Engineer: Give me the two chains first. What is the target?
Analyst: It is peptide-methionine (R)-S-oxide reductase, a eukaryotic enzyme that reduces oxidized methionine. Target sequence: MSVSVLSKGSVKKTDQEWKSLLSREEYRILREKGTERAGSGEYDKFYPKKGEGHFACRGCGNPLYSAAAKFNSGCGWPAFDKCYKGAVTTHVDNSFGMRRVEIVCGACGGHLGHVFEGERMTDTNERHCVNSVSIRFVKGVEPSGADEEKVTGY
Engineer: And the binder we start from?
Analyst: An 86-residue minibinder with three helices. Starting design: NAEKRFLKDVKKVMKEFNREMEKEAAKADPKLELKMDKLISAILDPLISRAYRLKNKKPNVKKSEIKKIKKKLFKKFLKGVKKIEQ

Backbone model:
């Protein structure tokens, strides 16, 4: 069975609907823009091989990242250097007087984390720093026909 | 090799720094946990970025240079804690 990236904004639920569907920790991170503690996440030290599956939004199932996009950044959170085309949207985040770029699931708006550019850890020169709680690894299935893209430095 | 040593040093400094910040944040009202977790993340991210940008400019970044970045960021962390607790 193949899966496809969901249309942007296609998953809309009320806060109460999200509270009934998500665990307290999932809601805290996906909907309240929380952050798991560094090094604590299920996928922090998990490096699946190309073709073994993909990472989907834990809130809505939207495919977000291929297994091959995951790399070891040393930061204590899952890191990805590209996403499926159309899967991730960005917003400026000025919290704590520091400018970062928030990344969210394109379909449901669930908070994923932040993206950084200019580090040159991989050839894409961008790092999606993502909470494990925001994603779920789907074994053995990849989105059909999905191109991959960057969300920074066009 | 030098790249593996750098990555090891970054991971060690990050782990130590995260522990320091969690210890300091734990002194605060537990109701502030969400804000403290967000602040810690916001401070750790620039440490990684600055360390890698420094590595990209010169071949032999020492652990002590990474620790200097940490010291500057710890000052920002403490200011952030104070603002959260206001």
């Amino acid at each position: 069975m193949s899966v496809s990236v969901l249309s942007k904004g296609s998953v809309k639920k009320t806060d109460q609907e999200w509270k009934s569907l998500l665990s307290r920790e999932e809601y805290r991170i996906l909907r309240e823009k929380g952050t798991e503690r560094a090094g604590s996440g299920e996928y922090d030290k998990f490096y699946p091989k190309k073709g073994e599956g993909h990472f989907a939004c834990r809130g809505c199932g939207n495919p977000l990242y291929s297994a091959a996009a995951k790399f070891n950044s040393g930061c204590g959170w899952p890191a990805f250097d590209k996403c499926y085309k159309g899967a991730v949207t960005t917003h400026v985040d000025n919290s704590f007087g520091m400018r970062r770029v928030e990344i969210v699931c394109g379909a449901c708006g669930g908070h994923l984390g932040h993206v950084f550019e200019g580090e040159r850890m991989t050839d894409t020169n961008e790092r999606h720093c993502v909470n494990s709680v925001s994603i779920r690894f789907v074994k053995g299935v990849e989105p059909s026909g999905a191109d991959e893209e960057k969300v920074t430095g066009y | 090799n030098a790249e593996k040593r750098f990555l090891k040093d970054v991971k060690k400094v990050m782990k130590e720094f995260n522990r320091e910040m969690e210890k300091e944040a734990a002194k605060a009202d537990p109701k502030l946990e969400l804000k403290m977790d967000k602040l810690i993340s916001a401070i750790l991210d620039p440490l990684i970025s600055r360390a890698y940008r420094l590595k990209n400019k010169k071949p032999n970044v020492k652990k002590s240079e990474i620790k200097k970045i940490k010291k500057k960021l710890f000052k920002k962390f403490l200011k952030g804690v104070k603002k959260i607790e206001q």
Engineer: Where does it sit?
Analyst: Mostly on target loops, with helix 2 of the binder making most of the contacts. Greasy binder residues meet Trp77, Phe96 and Met98 of the target, while polar and charged ones face its Arg28, Arg37, Arg100 and Glu119. Every structure here, and every effect on binding, is computed by a structure prediction model; nothing is measured.

Engineer: The first variant pairs two helix 2 mutations, Asp37 to Glu and Leu39 to Lys. Asp37 forms a salt bridge with target Arg28, and Leu39 packs on target Phe96. What consequence is predicted for binding?
Analyst: Binding is predicted to become much weaker, so the starting design remains the current lead. The model settles on no reliable placement for either new side chain, so there are no new contacts to read. A charged lysine is probably a poor partner for Phe96, but this pair alone can't show which mutation does the harm.

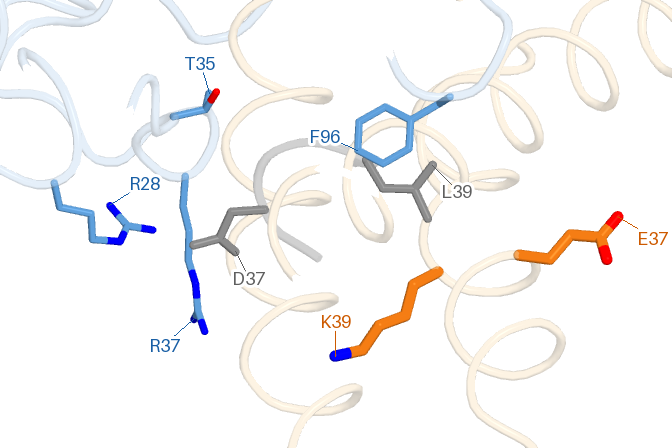
Asp37 to Glu and Leu39 to Lys, laid onto the earlier design's pose, with the old side chains in gray, the new ones in orange and target residues, including Arg28 and Phe96, in blue. Here and below, any dashes link polar atoms that lie close in one sampled model; a bond that most other predictions lack is treated as absent in the text.

Engineer: Next, Asp37 to Glu again, now with Asp45 to His. Asp45, also in helix 2, has a salt bridge with target Arg100 and packs on target Phe116. Is the variant predicted to gain or lose affinity relative to the current lead?
Analyst: It is predicted to gain affinity, and it becomes the current lead. Glu37 keeps the salt bridge with target Arg28 and adds contacts with Gly34 and Thr35. His45 packs on target Trp77, His114 and Phe116 and hydrogen-bonds to Arg100. An aromatic ring plausibly suits that aromatic pocket, though the two mutations aren't separated.

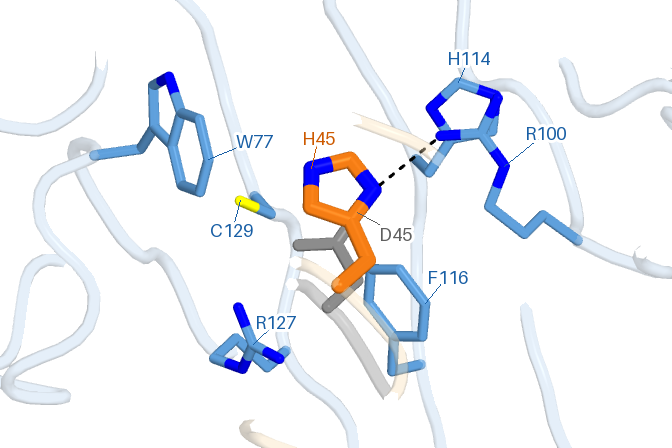
Asp45 to His, with target residues including Trp77, Arg100, His114 and Phe116.

Engineer: Now three mutations: Lys11 to Leu and Glu22 to Tyr in helix 1, and Ser41 to Glu in helix 2. Lys11 sits near target Lys45, a like charge. Glu22 packs on target Arg37 and forms a salt bridge with it, and Ser41 packs on target Thr35 and hydrogen-bonds to it. Is this predicted to improve on the current lead?
Analyst: No, it is a predicted step backward, and the lead stands. Leu11 only grazes target Gly74. Tyr22 still packs on Arg37 but has no charge to pair with it, which may be part of the cost. Glu41 keeps its Thr35 contacts, reaches target Trp77 and gains a salt bridge with Arg100, so the contacts at 41 don't explain the loss. The trio can't be untangled.

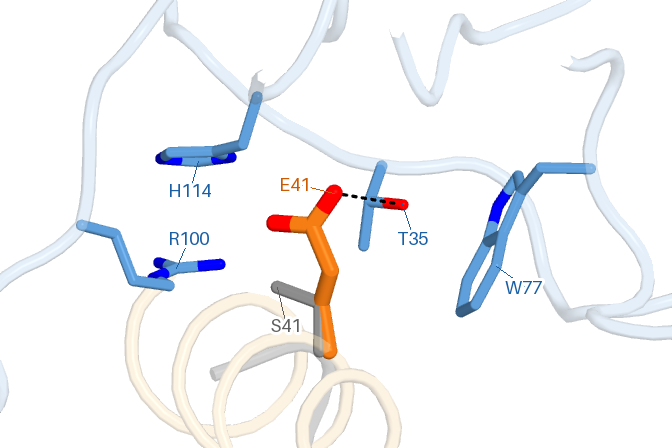
Ser41 to Glu, with target residues Thr35, Trp77, Arg100 and His114.

Engineer: Pro46 to Phe, in helix 2. Pro46 packs on target Met98. Does predicted binding survive this mutation intact?
Analyst: Yes, it is predicted to be about the same, and the mutation isn't carried forward. Phe46 packs on target Met98 and Arg100. Elsewhere, binder Glu33 and Glu37 gain salt bridges with target Arg37, but Glu37 gives up its contacts with Thr35. The gains and losses may roughly cancel.

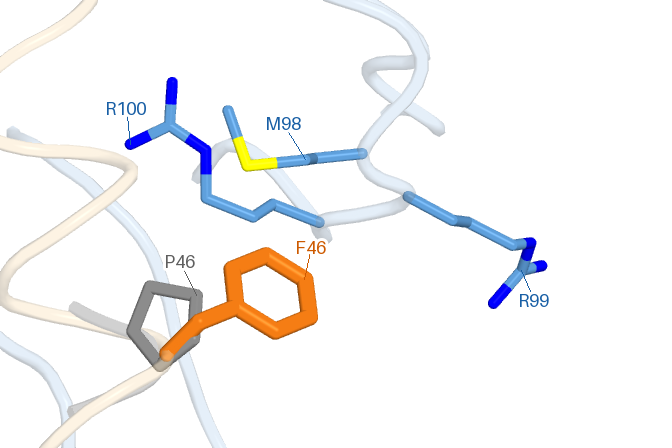
Pro46 to Phe, with target residues Met98, Arg99 and Arg100.

Engineer: Met14 to Arg, in helix 1. Met14 packs on target Cys75. Is the variant predicted to bind worse than the current lead?
Analyst: No, it is predicted to bind better, and it takes over as the lead. Arg14 still packs on Cys75, extends to target Gly76 and hydrogen-bonds to the backbone of Gly74. A long, polar side chain probably suits this loop, where backbone groups are available. Binder His45 loses its hydrogen bond to target Arg100, yet the overall prediction still improves, and this is a single mutation.

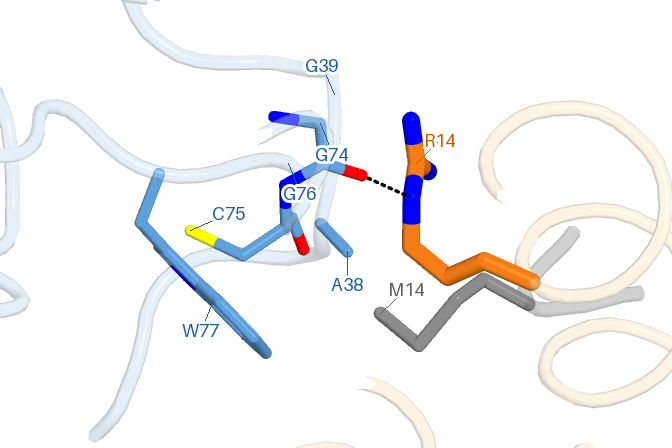
Met14 to Arg, with target residues including Gly74, Cys75 and Gly76.

Engineer: I'm deciding whether to order Leu39 to Val. Leu39 packs on target Phe96 from helix 2. Is it predicted to bind better or worse than the current lead?
Analyst: Worse; predicted binding drops, and leucine stays. Val39 still packs on Phe96, but it is smaller and probably covers less of the ring. Nearby, binder Glu37 loses its hydrogen bond to the backbone of target Thr35.

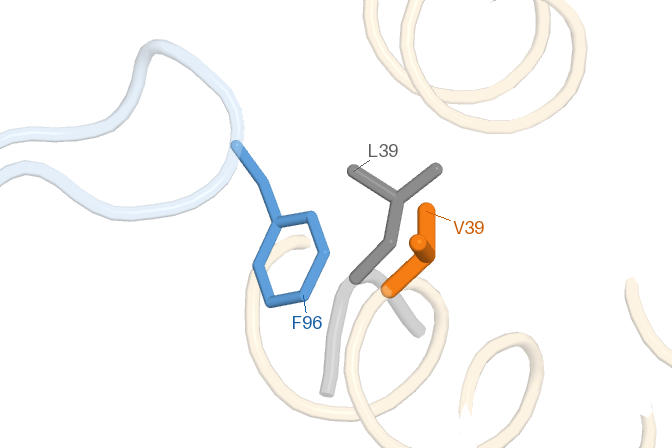
Leu39 to Val, with target residue Phe96.

Engineer: Glu37 to Tyr. Glu37 has the salt bridge with target Arg28, plus packing on target Thr35 and a hydrogen bond to its backbone. What does the mutation do to predicted binding?
Analyst: Essentially nothing; predicted binding is about unchanged, and Glu37 stays in the lead. Tyr37 drops all those contacts and packs on target Arg37 instead. That new packing may compensate, but the contacts don't fully explain why losing a salt bridge costs so little.

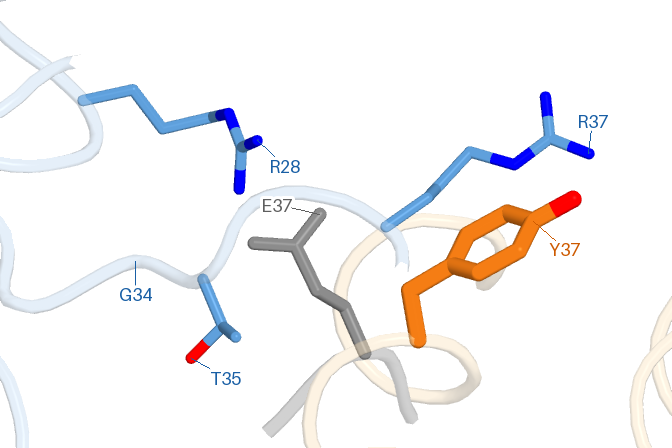
Glu37 to Tyr, with target residues Arg28, Gly34, Thr35 and Arg37.

Engineer: Three together: Glu22 to Leu, Leu39 to Val and Arg53 to Glu. Glu22 pairs with target Arg37, Leu39 packs on target Phe96, and Arg53, late in helix 2, packs on target Gly118 and hydrogen-bonds to the backbone of Glu117. Is affinity predicted to rise or fall?
Analyst: It is predicted to fall sharply, so the lead is unchanged. Leu22 has only slight contact with Arg37, Val39 still packs on Phe96, and Glu53 has only slight contact with Gly118. Valine at 39 was already predicted to be harmful alone. Glu53 also puts a negative charge near target Glu117 and Glu119, which may add to the loss, but the shares can't be divided.

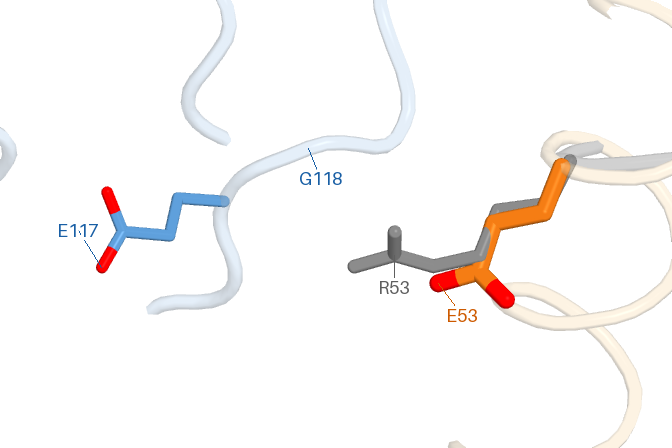
Arg53 to Glu, with target residues Glu117 and Gly118.

Engineer: Another trio in helix 2: Glu37 to Asp, Ser41 to Glu and Arg53 to Lys. Glu37 holds target Arg28 and Thr35, Ser41 hydrogen-bonds to Thr35 and packs on it and Trp77, and Arg53 has the Glu117 backbone and Gly118 contacts. Is this a predicted improvement on the current lead?
Analyst: Yes, a predicted improvement, and all three are carried forward. Asp37 now forms its salt bridge with target Arg37 rather than Arg28. Glu41 keeps the Ser41 contacts and adds a salt bridge with Arg100. Lys53 keeps the Gly118 packing but loses the backbone hydrogen bond. The new charge pairing at 41 is a likely contributor, but no variant isolates it, and the same mutation sat in an earlier trio that was predicted to be worse.

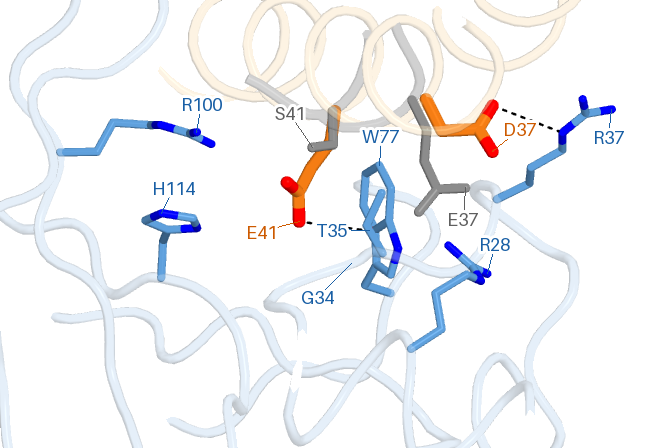
Ser41 to Glu and Glu37 to Asp, with target residues including Arg28, Thr35, Arg37, Trp77 and Arg100.

Engineer: Val10 to Ile in helix 1, with Leu44 to Phe and Lys53 to Gln in helix 2. Val10 grazes target Gly74, Leu44 packs on target Trp77, and Lys53 packs on target Gly118. Does predicted binding hold?
Analyst: No, it weakens greatly in the prediction, and the lead holds. Ile10 has no lasting target contact, Phe44 packs on Cys75 as well as Trp77, and Gln53 only grazes Gly118. Binder Lys11 and Glu41 also lose hydrogen bonds, to target Asn72 and Thr35. Phenylalanine's extra bulk may disturb the fit around 44, but the three mutations aren't separated.

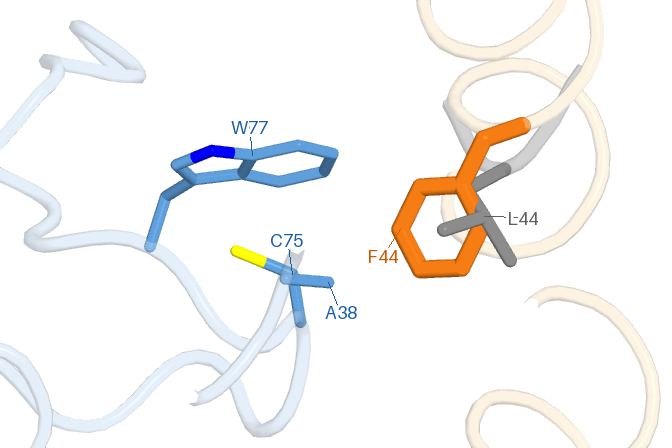
Leu44 to Phe, with target residues Ala38, Cys75 and Trp77.

Engineer: Gly80 to Leu, in helix 3. Gly80 has no lasting contact with the target. Is the variant predicted to be worse than the current lead?
Analyst: No, it is predicted to be roughly equivalent, and glycine is kept. Leu80 makes only slight contact with target Phe96, and binder Lys35 now packs there too. So little added contact probably explains the small effect.

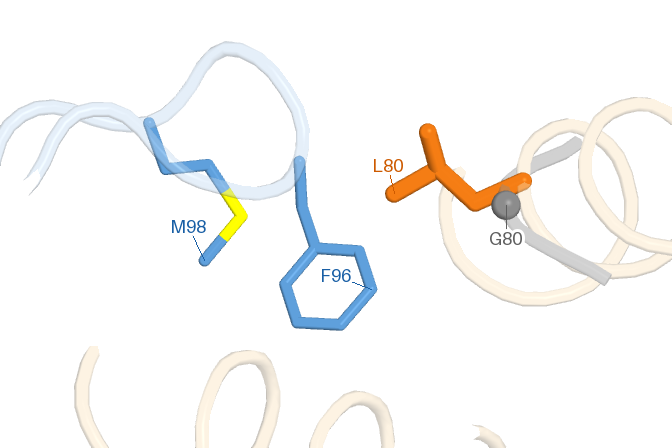
Gly80 to Leu, with target residues Phe96 and Met98.

Engineer: I'm weighing an order for Asn18 to Val in helix 1 with Ser49 to Arg and Asn56 to Glu in helix 2. Asn18 grazes target Ala38, Ser49 packs on target Glu119 and hydrogen-bonds to it, and Asn56 hydrogen-bonds to the Glu119 backbone. Better or worse than the lead, by prediction?
Analyst: Worse; predicted binding drops, and none of the three is kept. Val18 still only grazes Ala38. Arg49 packs on Glu119 without the hydrogen bond, and Glu56 trades its backbone bond for a salt bridge with target Arg120. Losing two hydrogen bonds at Glu119 may outweigh that new pair, though the mutations came together.

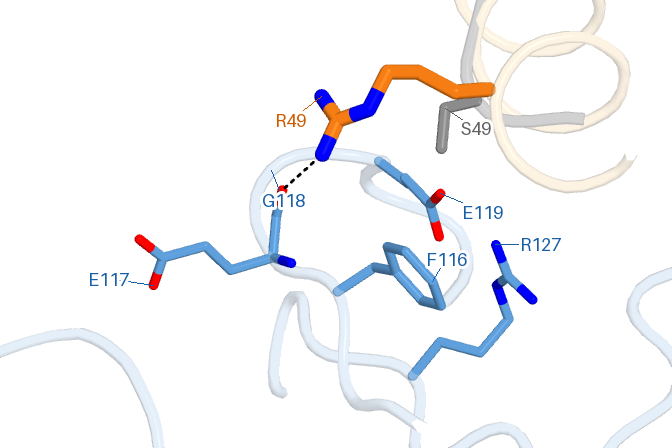
Ser49 to Arg, with target residues including Phe116, Glu117 and Glu119.

Engineer: Leu7 to Met in helix 1, plus Lys38 to Pro and Leu39 to Ala in helix 2. Leu7 packs on target Asn72, Lys38 packs on target Phe96 and hydrogen-bonds to the backbone of Lys33, and Leu39 packs on Phe96. What is the predicted consequence?
Analyst: Much weaker predicted binding, and the lead is untouched. None of the three new side chains has a reliable modelled placement, so their contacts can't be compared. Proline tends to break helices, and that is a likely problem within helix 2, but the separate effects remain unknown.

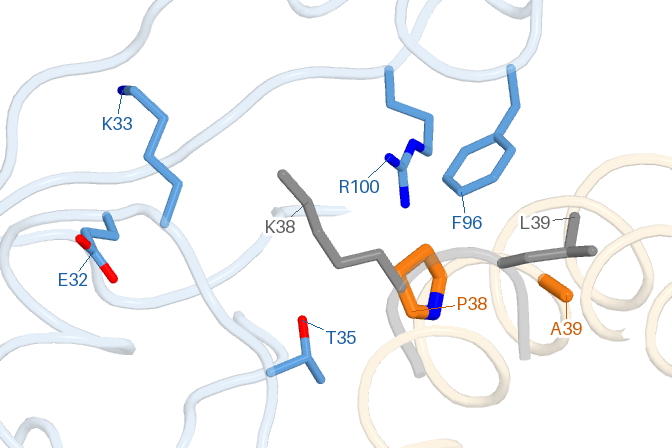
Lys38 to Pro and Leu39 to Ala, with target residues including Lys33, Phe96 and Arg100.

Engineer: Lys11 to Ile, in helix 1. Lys11 hydrogen-bonds to target Asn72 and packs on target Gly74. Is affinity predicted to move either way?
Analyst: Neither gain nor loss of note is predicted, and lysine remains. Ile11 keeps the Gly74 packing without the Asn72 bond, and binder Tyr52 loses a hydrogen bond to the backbone of target Ser73. The Asn72 bond probably contributes little.

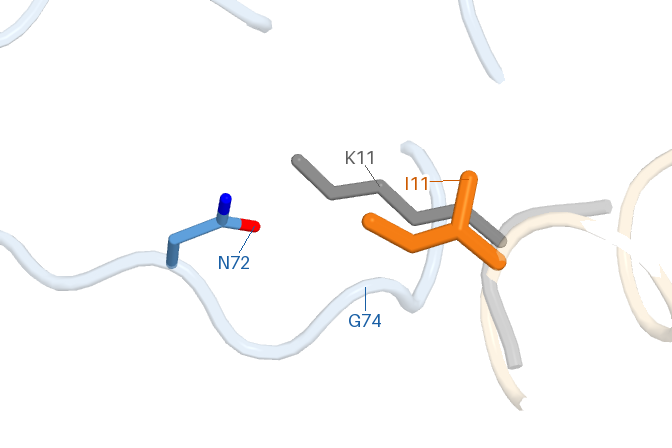
Lys11 to Ile, with target residues Asn72 and Gly74.

Engineer: Lys8 to Arg, also in helix 1. Lys8 has no lasting target contact. Is this predicted to improve on the lead?
Analyst: No, it is predicted to be roughly equal, and the lead keeps Lys8. Arg8 makes no lasting contact either. The swap keeps the positive charge away from the interface, which fits a small effect, even though binder Lys11 loses its bond to target Asn72.

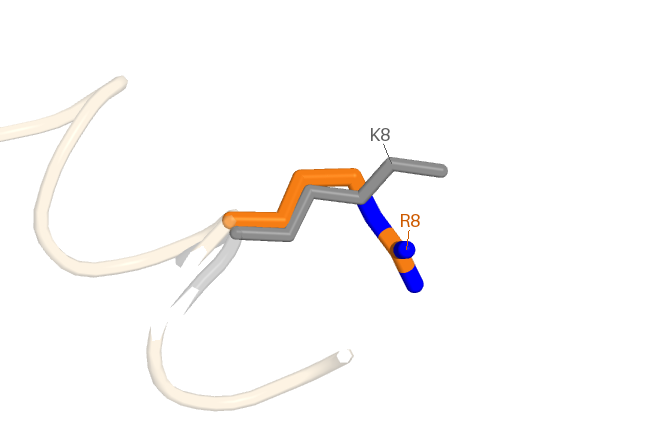
Lys8 to Arg, with no target residue close enough to be drawn.

Engineer: Arg14 to Met, Glu41 to Asn and Lys53 to Arg. Arg14 packs on target Cys75; Glu41 has its Thr35 and Trp77 contacts and the Arg100 salt bridge; Lys53 packs on target Gly118. Does predicted binding survive?
Analyst: No, it is predicted to weaken greatly, and the lead stays put. Met14 still packs on Cys75. Asn41 packs on Thr35 and Trp77 but loses both the hydrogen bond to Thr35 and the salt bridge. Arg53 regains the bond to the Glu117 backbone. Neutral asparagine can't pair with Arg100's charge, a plausible part of the loss, but the combination doesn't assign blame.

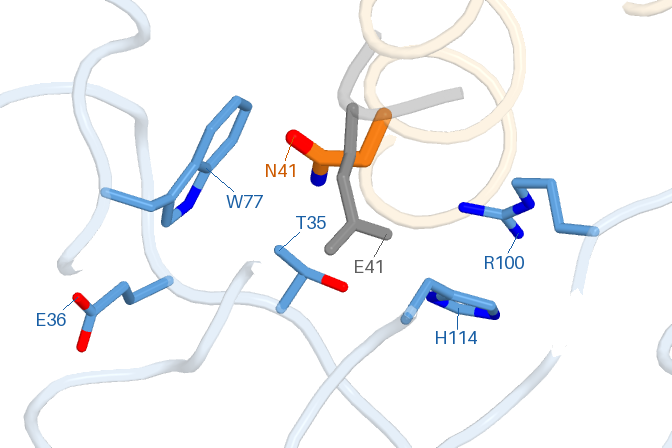
Glu41 to Asn, with target residues including Thr35, Trp77 and Arg100.

Engineer: Leu78 to Lys, in helix 3. Leu78 has no lasting target contact. Is the variant predicted to be worse than the current lead?
Analyst: No, it is predicted to be about equivalent, and leucine is retained. Lys78 doesn't make lasting contact with the target either, which fits the lack of effect.

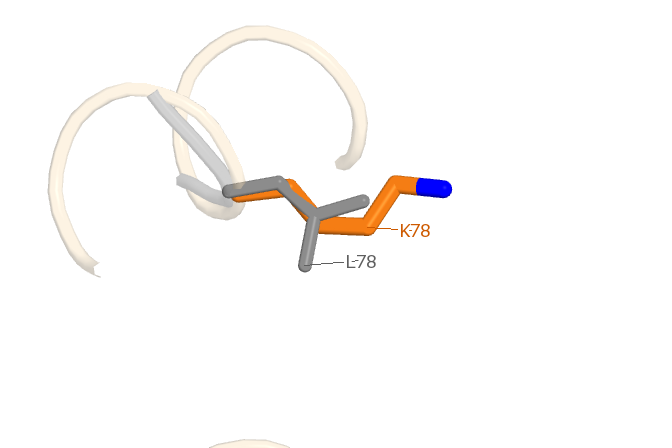
Leu78 to Lys, with no target residue close enough to be drawn.

Engineer: Which design stands as the overall best, and how does it differ from the start?
Analyst: The one carrying Met14 to Arg, Ser41 to Glu, Asp45 to His and Arg53 to Lys, with position 37 back to its original Asp. It is predicted to bind far better than the starting design. Final design: NAEKRFLKDVKKVRKEFNREMEKEAAKADPKLELKMDKLIEAILHPLISRAYKLKNKKPNVKKSEIKKIKKKLFKKFLKGVKKIEQ

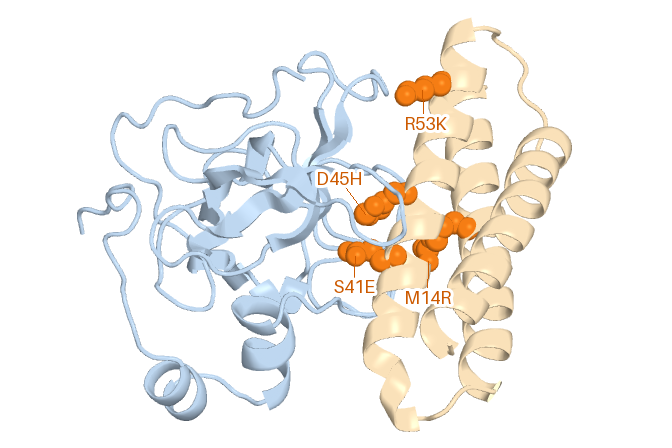
The whole final complex, with the target in pale blue, the binder in pale orange and the side chains that differ from the start as orange spheres.

Engineer: So what does this target want from a binder?
Analyst: The predictions favor a helix 2 that combines a greasy face with well-placed charge. The clearest need is leucine at 39 against target Phe96: valine alone is predicted to be worse, and lysine and alanine appear only in variants that fare much worse. Leucine at 44, against Trp77, is also the safer choice, since phenylalanine appears only in a failing trio.
Engineer: And the polar positions?
Analyst: Arginine at 14 has the cleanest support, as a single mutation beside the Gly74 to Gly76 loop. Histidine at 45 suits the aromatic surroundings, and glutamate at 41 can pair with Arg100, but both arrived in combinations, and glutamate's record is mixed. At 37, aspartate, glutamate and even tyrosine are tolerated, so an acid there isn't strictly required. Lysine or arginine looks preferable at 53, with glutamate and glutamine seen only in losing combinations. Keeping Glu22, Ser49 and Asn56 is prudent on similarly entangled evidence.
Engineer: What should I avoid, and where is there freedom?
Analyst: Avoid shrinking or charging position 39, and avoid proline within helix 2. Positions 8, 78 and 80 lie at or beyond the edge of the contacts and tolerate the single changes tried, as do 11 with isoleucine and 46 with phenylalanine. Those are places to adjust other properties, with little binding gain expected.